# A minibinder for a PsbP C-terminal domain-containing protein

The target was a PsbP C-terminal domain-containing protein from Flavobacteriaceae.

Target sequence: MRKTLLLLLISTSLFGQTKIDSIFSIEFPATPEKMKFSEGAEKGVAFYSNNENDSFVVMSLITENGERDFKNNLPSPEGLKNAYEKMIAVQIKAMRKKTFIFKDSTEIEIKGFRGYKLTYQDENSKKQIAESVLLLINGINFIATYSKVNEFNEETKNKFLNSITIDTSKEPKQVAEKYDLKGNLLELFFKGIFLVGLFYLWRKYIKTTGNKELS

Starting binder: EEELDARNLSPEEFARLVEEKEDKLDDLIEEVASSGPDGGSEELEERFEREVGDLAELAANSPNPEAAATILFLIAAYVVAFFPAWFRRRRRRR

The two are predicted to dock like this:
Amino acid sequence: MRKTLLLLLISTSLFGQTKIDSIFSIEFPATPEKMKFSEGAEKGVAFYSNNENDSFVVMSLITENGERDFKNNLPSPEGLKNAYEKMIAVQIKAMRKKTFIFKDSTEIEIKGFRGYKLTYQDENSKKQIAESVLLLINGINFIATYSKVNEFNEETKNKFLNSITIDTSKEPKQVAEKYDLKGNLLELFFKGIFLVGLFYLWRKYIKTTGNKELS
Amino acid sequence: EEELDARNLSPEEFARLVEEKEDKLDDLIEEVASSGPDGGSEELEERFEREVGDLAELAANSPNPEAAATILFLIAAYVVAFFPAWFRRRRRRR
């Protein structure tokens, strides 16, 4: 009885995951608040939680390409690298305006998906004050950031950022397959079905004319 | 709201609108940093959400996908900067 209750308490503390998107989940220390910043909830949303010592933010940012036709707009491996370089450069510049001075970036991998870890420091003390994880999957930009409010806590940061989970059951993609021949063949196939359909209607029209001739 | 107008703007006029919203957000963050911990916290958060929403609408009506992506990452930086600044104002008081 007591051992079962203890296991249930431990299990409950481990299941505090927040689903940010259909594929992205992360554990906040408390139920996050949500902020939508576009008329479509799918364009941009932030989830955030704060206390006296720490700030936790996760954002889901969708470009128009990622929303409508991400499979046809998925980059090559080199294109993905270039996309990350552009996104990182923009974030570094914007964060500097807010006193978060870029320190370094490191390529990381989560569930086989390529991403980047960015660290930021205080200009004067040179101590780390924030860390971000960037993931571009299905044309969606996921940005998870831990920032100190009072004192930087490495263990709290790791608990938050290492809790990122990607649901692979929907087969999310980050890069285009080496050749997208299936997409082209499918388009030709559907065009062919359409033409056959028109031909069938045309034949039905001729059949009606032929029956009239026999009578 | 400038959704329809932003769609027809030149790149220079679009960049100027984005800069105007950046200035408003910068002023808001500075206002948060200088105000007391009890003063208008819900109002400041609502104003922040509104100004961020205005940037998001500009991104939705941007002239090209690269401009849209740039604005979205700019929004990400403002969101990250806003909340720590809000809590830090408590520590600047004596």

All structures and effects described here were computed by comparing modelled interfaces, and none was measured.

## The binder's helices against the target

Round 1 gave the binder phenylalanine in place of Glu45, tryptophan in place of Leu74 and arginine in place of Ala77, and predicted affinity fell steeply. No reliable pose emerged. On helix 2, Glu45 had hydrogen-bonded to target Tyr48, which phenylalanine cannot do. On helix 3, Leu74 had grazed target Val90, while Ala77 had nestled against target Ala94 and Met95, perhaps leaving no room for arginine. The starting design remained the template, the best design so far.

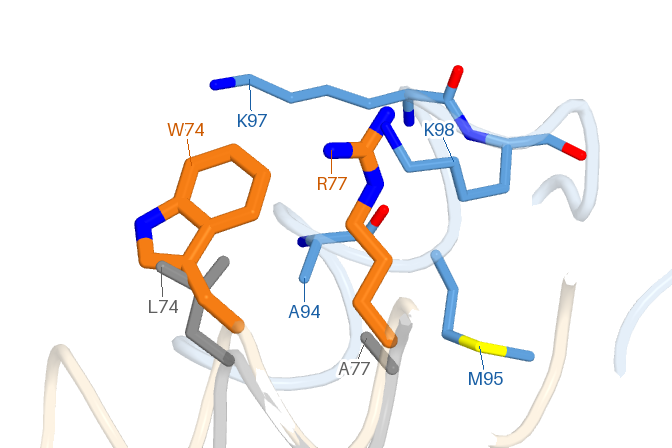
Arginine at 77 and tryptophan at 74, laid onto the earlier pose near target Ala94 and Met95, with old side chains gray, new ones orange and target residues blue. In every panel, a dashed line is a polar contact in that particular model; the discussion ignores those that don't recur across predictions.

Round 2, with aspartate in place of Phe48, tyrosine in place of Phe73 and histidine in place of Phe83, was predicted to be severely damaging. The original rings had covered target Met35, Met87 and Tyr48, respectively. Making them more polar probably weakened hydrophobic packing, though the model could not place the variant.

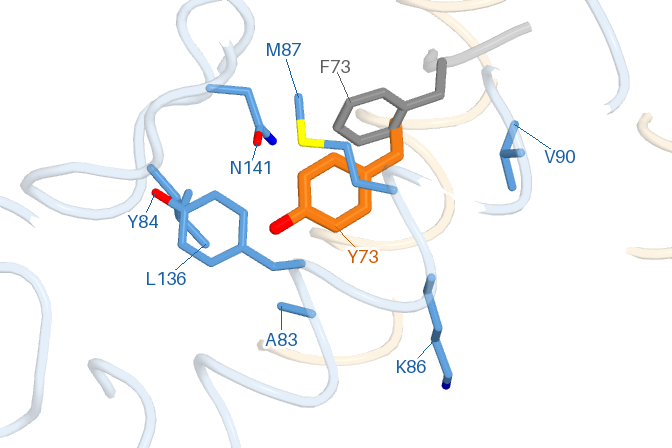
Tyrosine in place of Phe73, near target Met87, Val90 and Leu136.

Round 3 introduced lysine in place of Glu66, phenylalanine in place of Leu72 and tyrosine in place of Phe83, all on helix 3. Predicted affinity fell, and the pose was uncertain. Glu66 had formed a salt bridge with target Lys86, which lysine would repel, and Leu72 had rested on target Leu61.

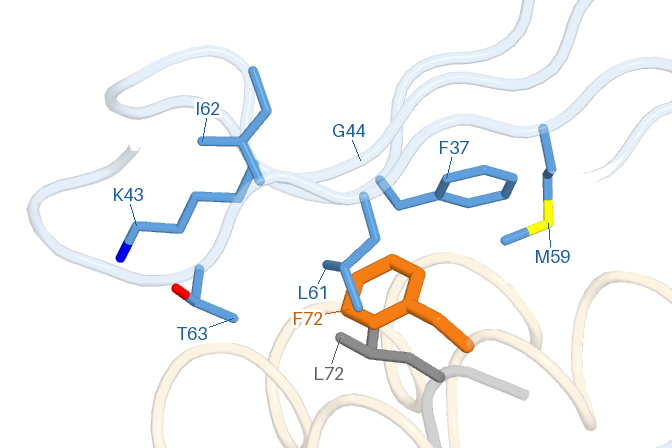
Phenylalanine in place of Leu72, near target Met59 and Leu61.

In round 4, threonine in place of Ile29, glutamine in place of Glu49 and tyrosine in place of Phe83 were predicted to destabilize the complex. Ile29, on helix 1, had lain along target Lys98, and Glu49 against target Met35. Threonine offers less nonpolar surface, but without a dependable pose the cause stayed open.

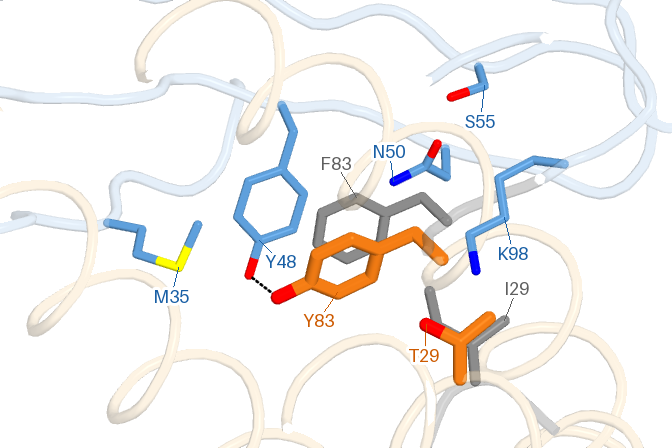
Tyrosine at 83 and threonine at 29, with target Tyr48 and Lys98.

Round 5 brought asparagine in place of Glu22, valine in place of Ile75 and isoleucine in place of Val79, a combination predicted to be highly damaging. Glu22 had only brushed target Lys97, whereas Ile75 had met target Phe37 and Val79 target Met35 and Met59. Even these modest changes left no convincing pose.

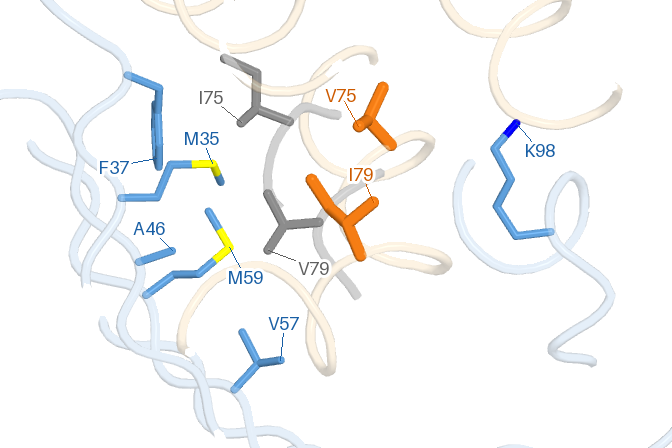
Isoleucine at 79 and valine at 75, laid onto the earlier pose near target Phe37 and Met59.

## The strand around Phe37 and the interface margins

Round 6 combined asparagine in place of Gly53, glutamine in place of Ala69 and alanine in place of Arg88. Predicted affinity rose sharply, and this became the template. On helix 2, Gly53 had hardly reached target Phe37; asparagine packed against it and hydrogen-bonded to the backbone of target Ser38. Gln69 and Ala88 made only glancing contacts. A polar amide suits exposed strand backbone, so Asn53 was the likeliest contributor, although it was never tested alone.

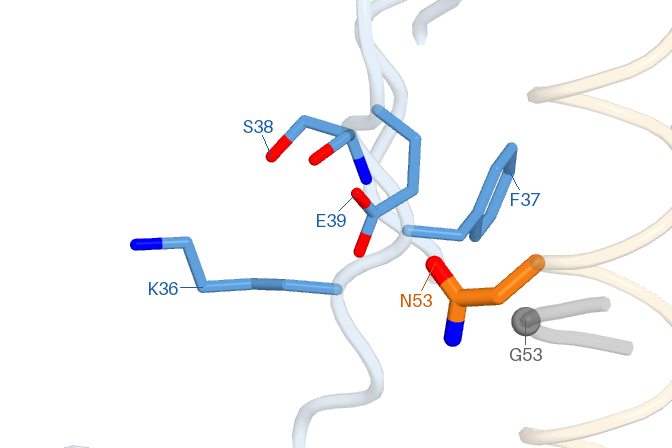
Asparagine in place of Gly53, beside target Phe37 and Ser38.

Round 7 tried lysine in place of Ile29, aspartate in place of Glu49 and serine in place of Arg90, and was predicted to destabilize the complex greatly. No trustworthy pose remained. Lysine may have been repelled by target Lys98, and serine could not replace the salt bridge from Arg90, late in helix 3, to target Glu33.

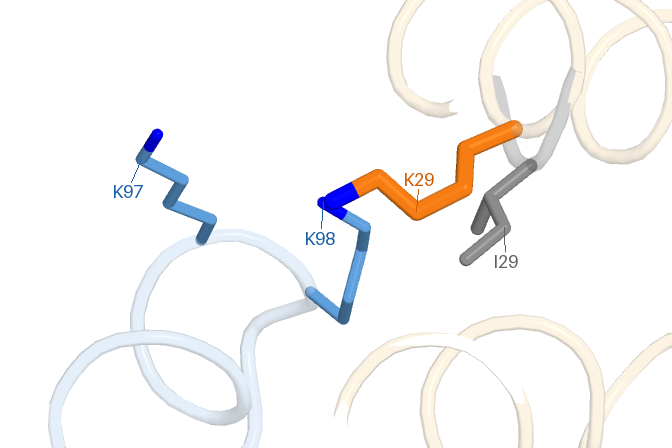
Lysine in place of Ile29, laid onto the earlier pose near target Lys97 and Lys98.

## The surface around Met35 and Tyr48

With leucine in place of Ile29, tyrosine in place of Phe83 and glutamate in place of Arg93, round 8 lowered predicted affinity markedly. Leu29 still met target Lys98, and position 93, in the tail, had no lasting contact either way. Phe83 had spanned target Met35, Tyr48 and Val57, but tyrosine kept only Tyr48, suggesting a poorer fit.

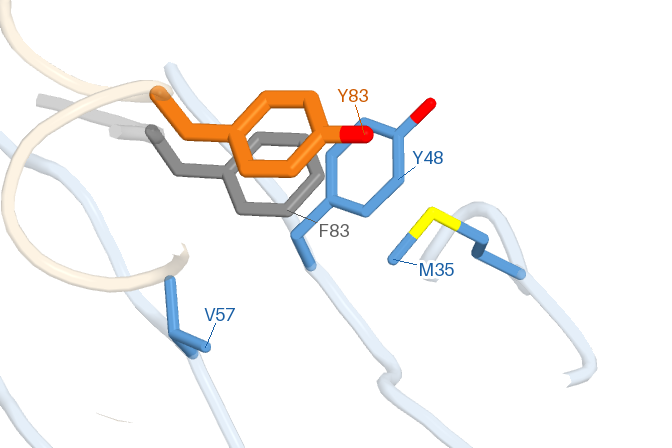
Tyrosine in place of Phe83, among target Met35, Tyr48 and Val57.

Round 9 used glutamine in place of Glu46, leucine in place of Ile75 and leucine in place of Phe83, and was predicted to be very damaging. Position 46 stayed clear of the target, and Leu75 retained target Phe37. Leu83, like tyrosine, kept only target Tyr48, so this patch seemed to prefer a plain aromatic ring.

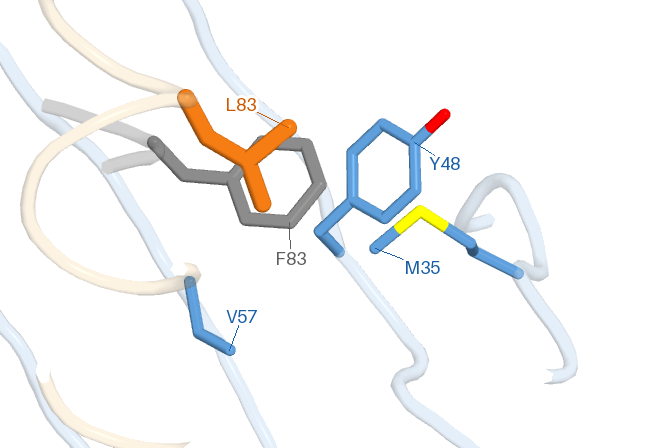
Leucine in place of Phe83, among target Met35, Tyr48 and Val57.

## The center and flanks of the interface

Predicted affinity dropped far in round 10, with phenylalanine in place of Ala60, lysine in place of Ala68 and leucine in place of Val79. Phe60, on helix 2, traded target Ala41 for Ser38 and Lys43. Lys68 reached target Thr63 and Glu64, and Leu79 added target Met35. Meanwhile binder Phe87 lost target Ser49 and Ser55, so the added bulk may have shifted helix 3.

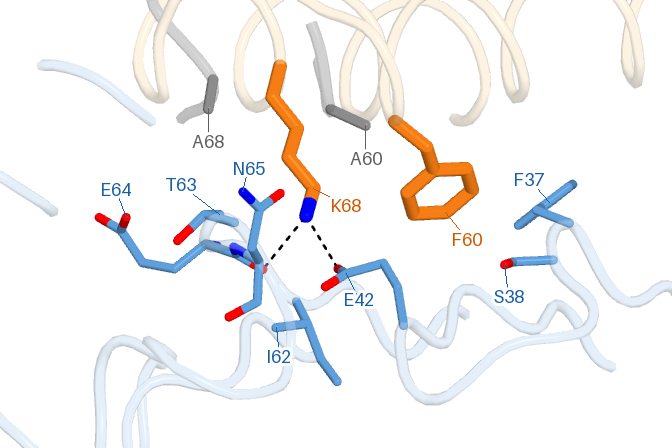
Phenylalanine at 60 and lysine at 68, near target Ser38, Thr63 and Glu64.

Round 11 put leucine in place of Phe48, leucine in place of Gln69 and arginine in place of Phe73, and was predicted to destabilize the complex severely. The pose became unreliable. Phe48 had covered target Met35, and Gln69 had been peripheral. Phe73 had lain against target Lys86, Met87 and Val90, a largely nonpolar site with a positive rim that probably disfavored arginine.

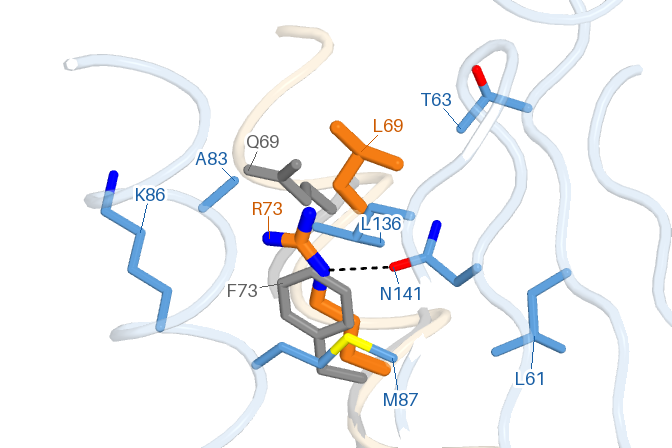
Arginine at 73 and leucine at 69, near target Lys86 and Met87.

Round 12, carrying valine in place of Leu72, methionine in place of Val79 and tryptophan in place of Ala88, was also predicted to be strongly damaging. Val72 kept target Leu61, and Trp88 settled on target Val149. Met79 spread from target Met59 to Met35, Phe37 and Ala46, while binder Ile75 and Phe83 lost contacts. Every larger residue tried at 79 accompanied a predicted loss, possibly through crowding.

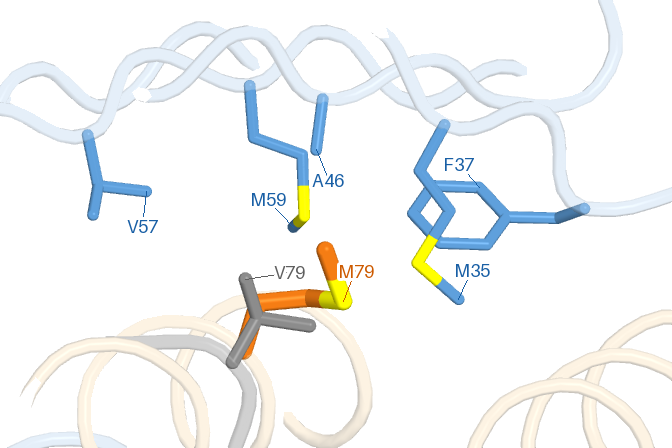
Methionine in place of Val79, among target Met35, Phe37, Ala46 and Met59.

In round 13, tyrosine in place of Val52, aspartate in place of Glu66 and tyrosine in place of Pro84 sent predicted affinity far down. Tyr52 still touched target Phe37, and Asp66 kept the salt bridge to target Lys86. Pro84, on helix 3, had fitted among target Ser55, Phe100 and Ser147; tyrosine held only Phe100 and may have been too large.

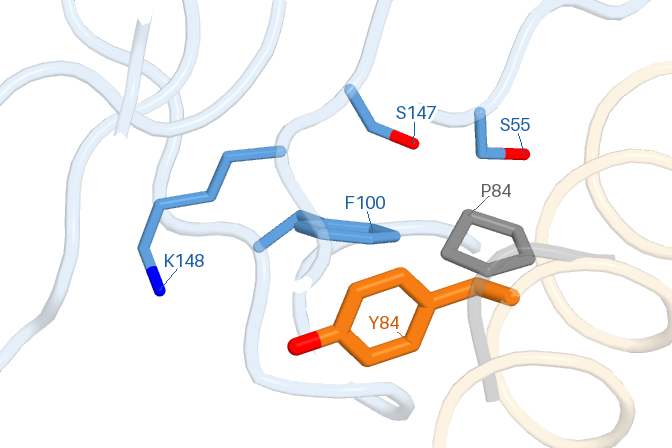
Tyrosine in place of Pro84, near target Ser55, Phe100 and Ser147.

## Around Glu42 and Leu61

Round 14 placed lysine in place of Ala59, serine in place of Leu72 and phenylalanine in place of Ala76. These were predicted to be tolerated, with little net change, and the template stayed. Lys59 formed a salt bridge with target Glu42, and Phe76 reached beyond target Met59 to Leu61, Met87 and Ile143. Ser72 only skimmed target Leu61, and binder Glu66 lost its salt bridge, so gains and losses perhaps cancelled.

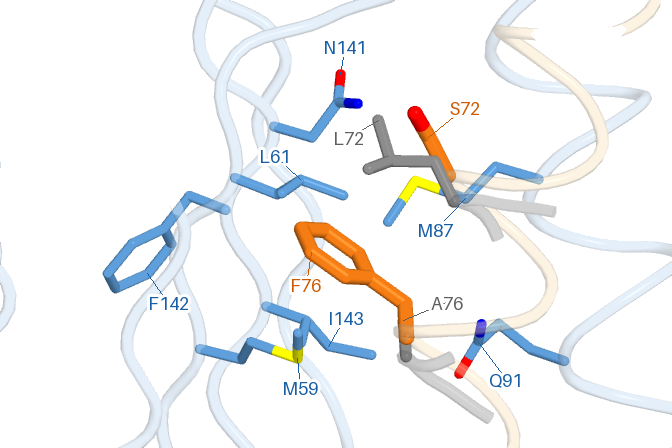
Phenylalanine at 76 and serine at 72, near target Met59, Leu61 and Ile143.

Round 15, with leucine in place of Ala56, arginine in place of Leu72 and leucine in place of Ala81, was predicted to be advantageous and became the template. On helix 2, Ala56 had scarcely met target Glu42; leucine packed against it and target Phe37, Ser38 and Leu61. Arg72 preserved packing on Leu61 while adding a salt bridge to Glu42 and a hydrogen bond to target Thr63. Leu81 extended from target Lys98 to Ala94, Met95 and Phe100. The leucines apparently filled spare room, and arginine suited a boundary between nonpolar and acidic surface, but their contributions could not be separated.

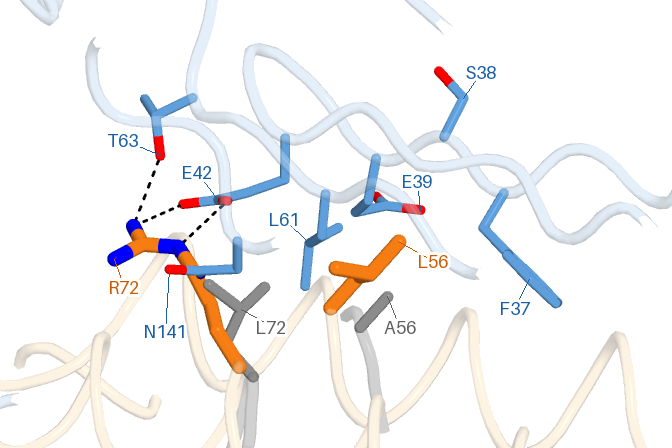
Arginine at 72 and leucine at 56, near target Phe37, Glu42, Leu61 and Thr63.

## The lysine pair and the loop at Asn50

Round 16 introduced proline in place of Asp26, tyrosine in place of Phe87 and glycine in place of Ala88, and predicted affinity fell heavily. Pro26, on helix 1, still touched the target but gave up the salt bridge to its Lys97 and a backbone hydrogen bond to its Lys98. Tyr87 kept target Tyr48 and Asn50 but lost Ser49 and Ser55, while position 88 still grazed target Val149. Proline and glycine may also have unsettled their helices.

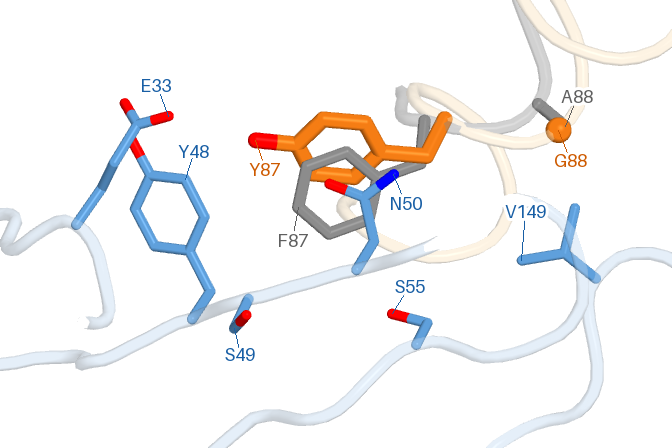
Tyrosine at 87 and glycine at 88, near target Tyr48, Asn50, Ser55 and Val149.

## The whole interface

The best design came from round 15. It carried Asn53, Leu56, Gln69, Arg72, Leu81 and Ala88, had a confidently modelled interface, and far exceeded the start in predicted affinity.

Final binder: EEELDARNLSPEEFARLVEEKEDKLDDLIEEVASSGPDGGSEELEERFEREVNDLLELAANSPNPEAAQTIRFLIAAYVVLFFPAWFARRRRRR

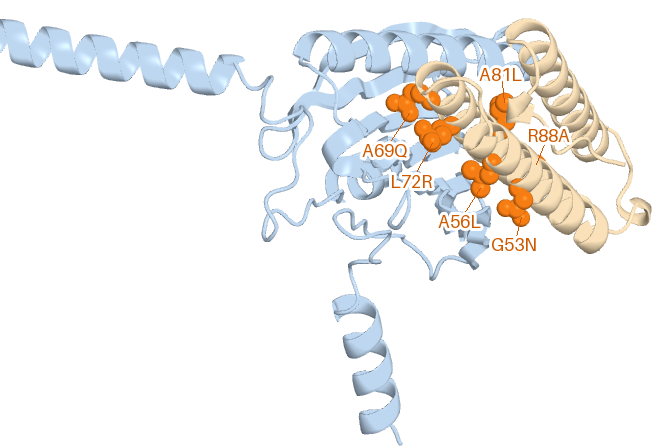
The final complex, with the target pale blue, the binder pale orange and side chains that differ from the start as orange spheres.

Because substitutions always came in groups, preferences at single positions are inferences. The predictions favor a hydrophobic center, with phenylalanine at binder positions 48, 73, 83 and 87, compact Val79 and Pro84, and Ile29 along target Lys98. They also favor leucine at 56, against target Phe37 and Leu61, and at 81, against target Met95 and Phe100.

Around that center, they favor matched polar partners: binder Asn53 for the backbone of target Ser38, Arg72 for target Glu42 and Thr63, Arg90 for target Glu33, and acidic residues at 22, 26 and 30 for target Lys97 and Lys98. They disfavor polar or smaller replacements for the phenylalanines, extra bulk at 79 and 84, and positive charges facing the target's lysines.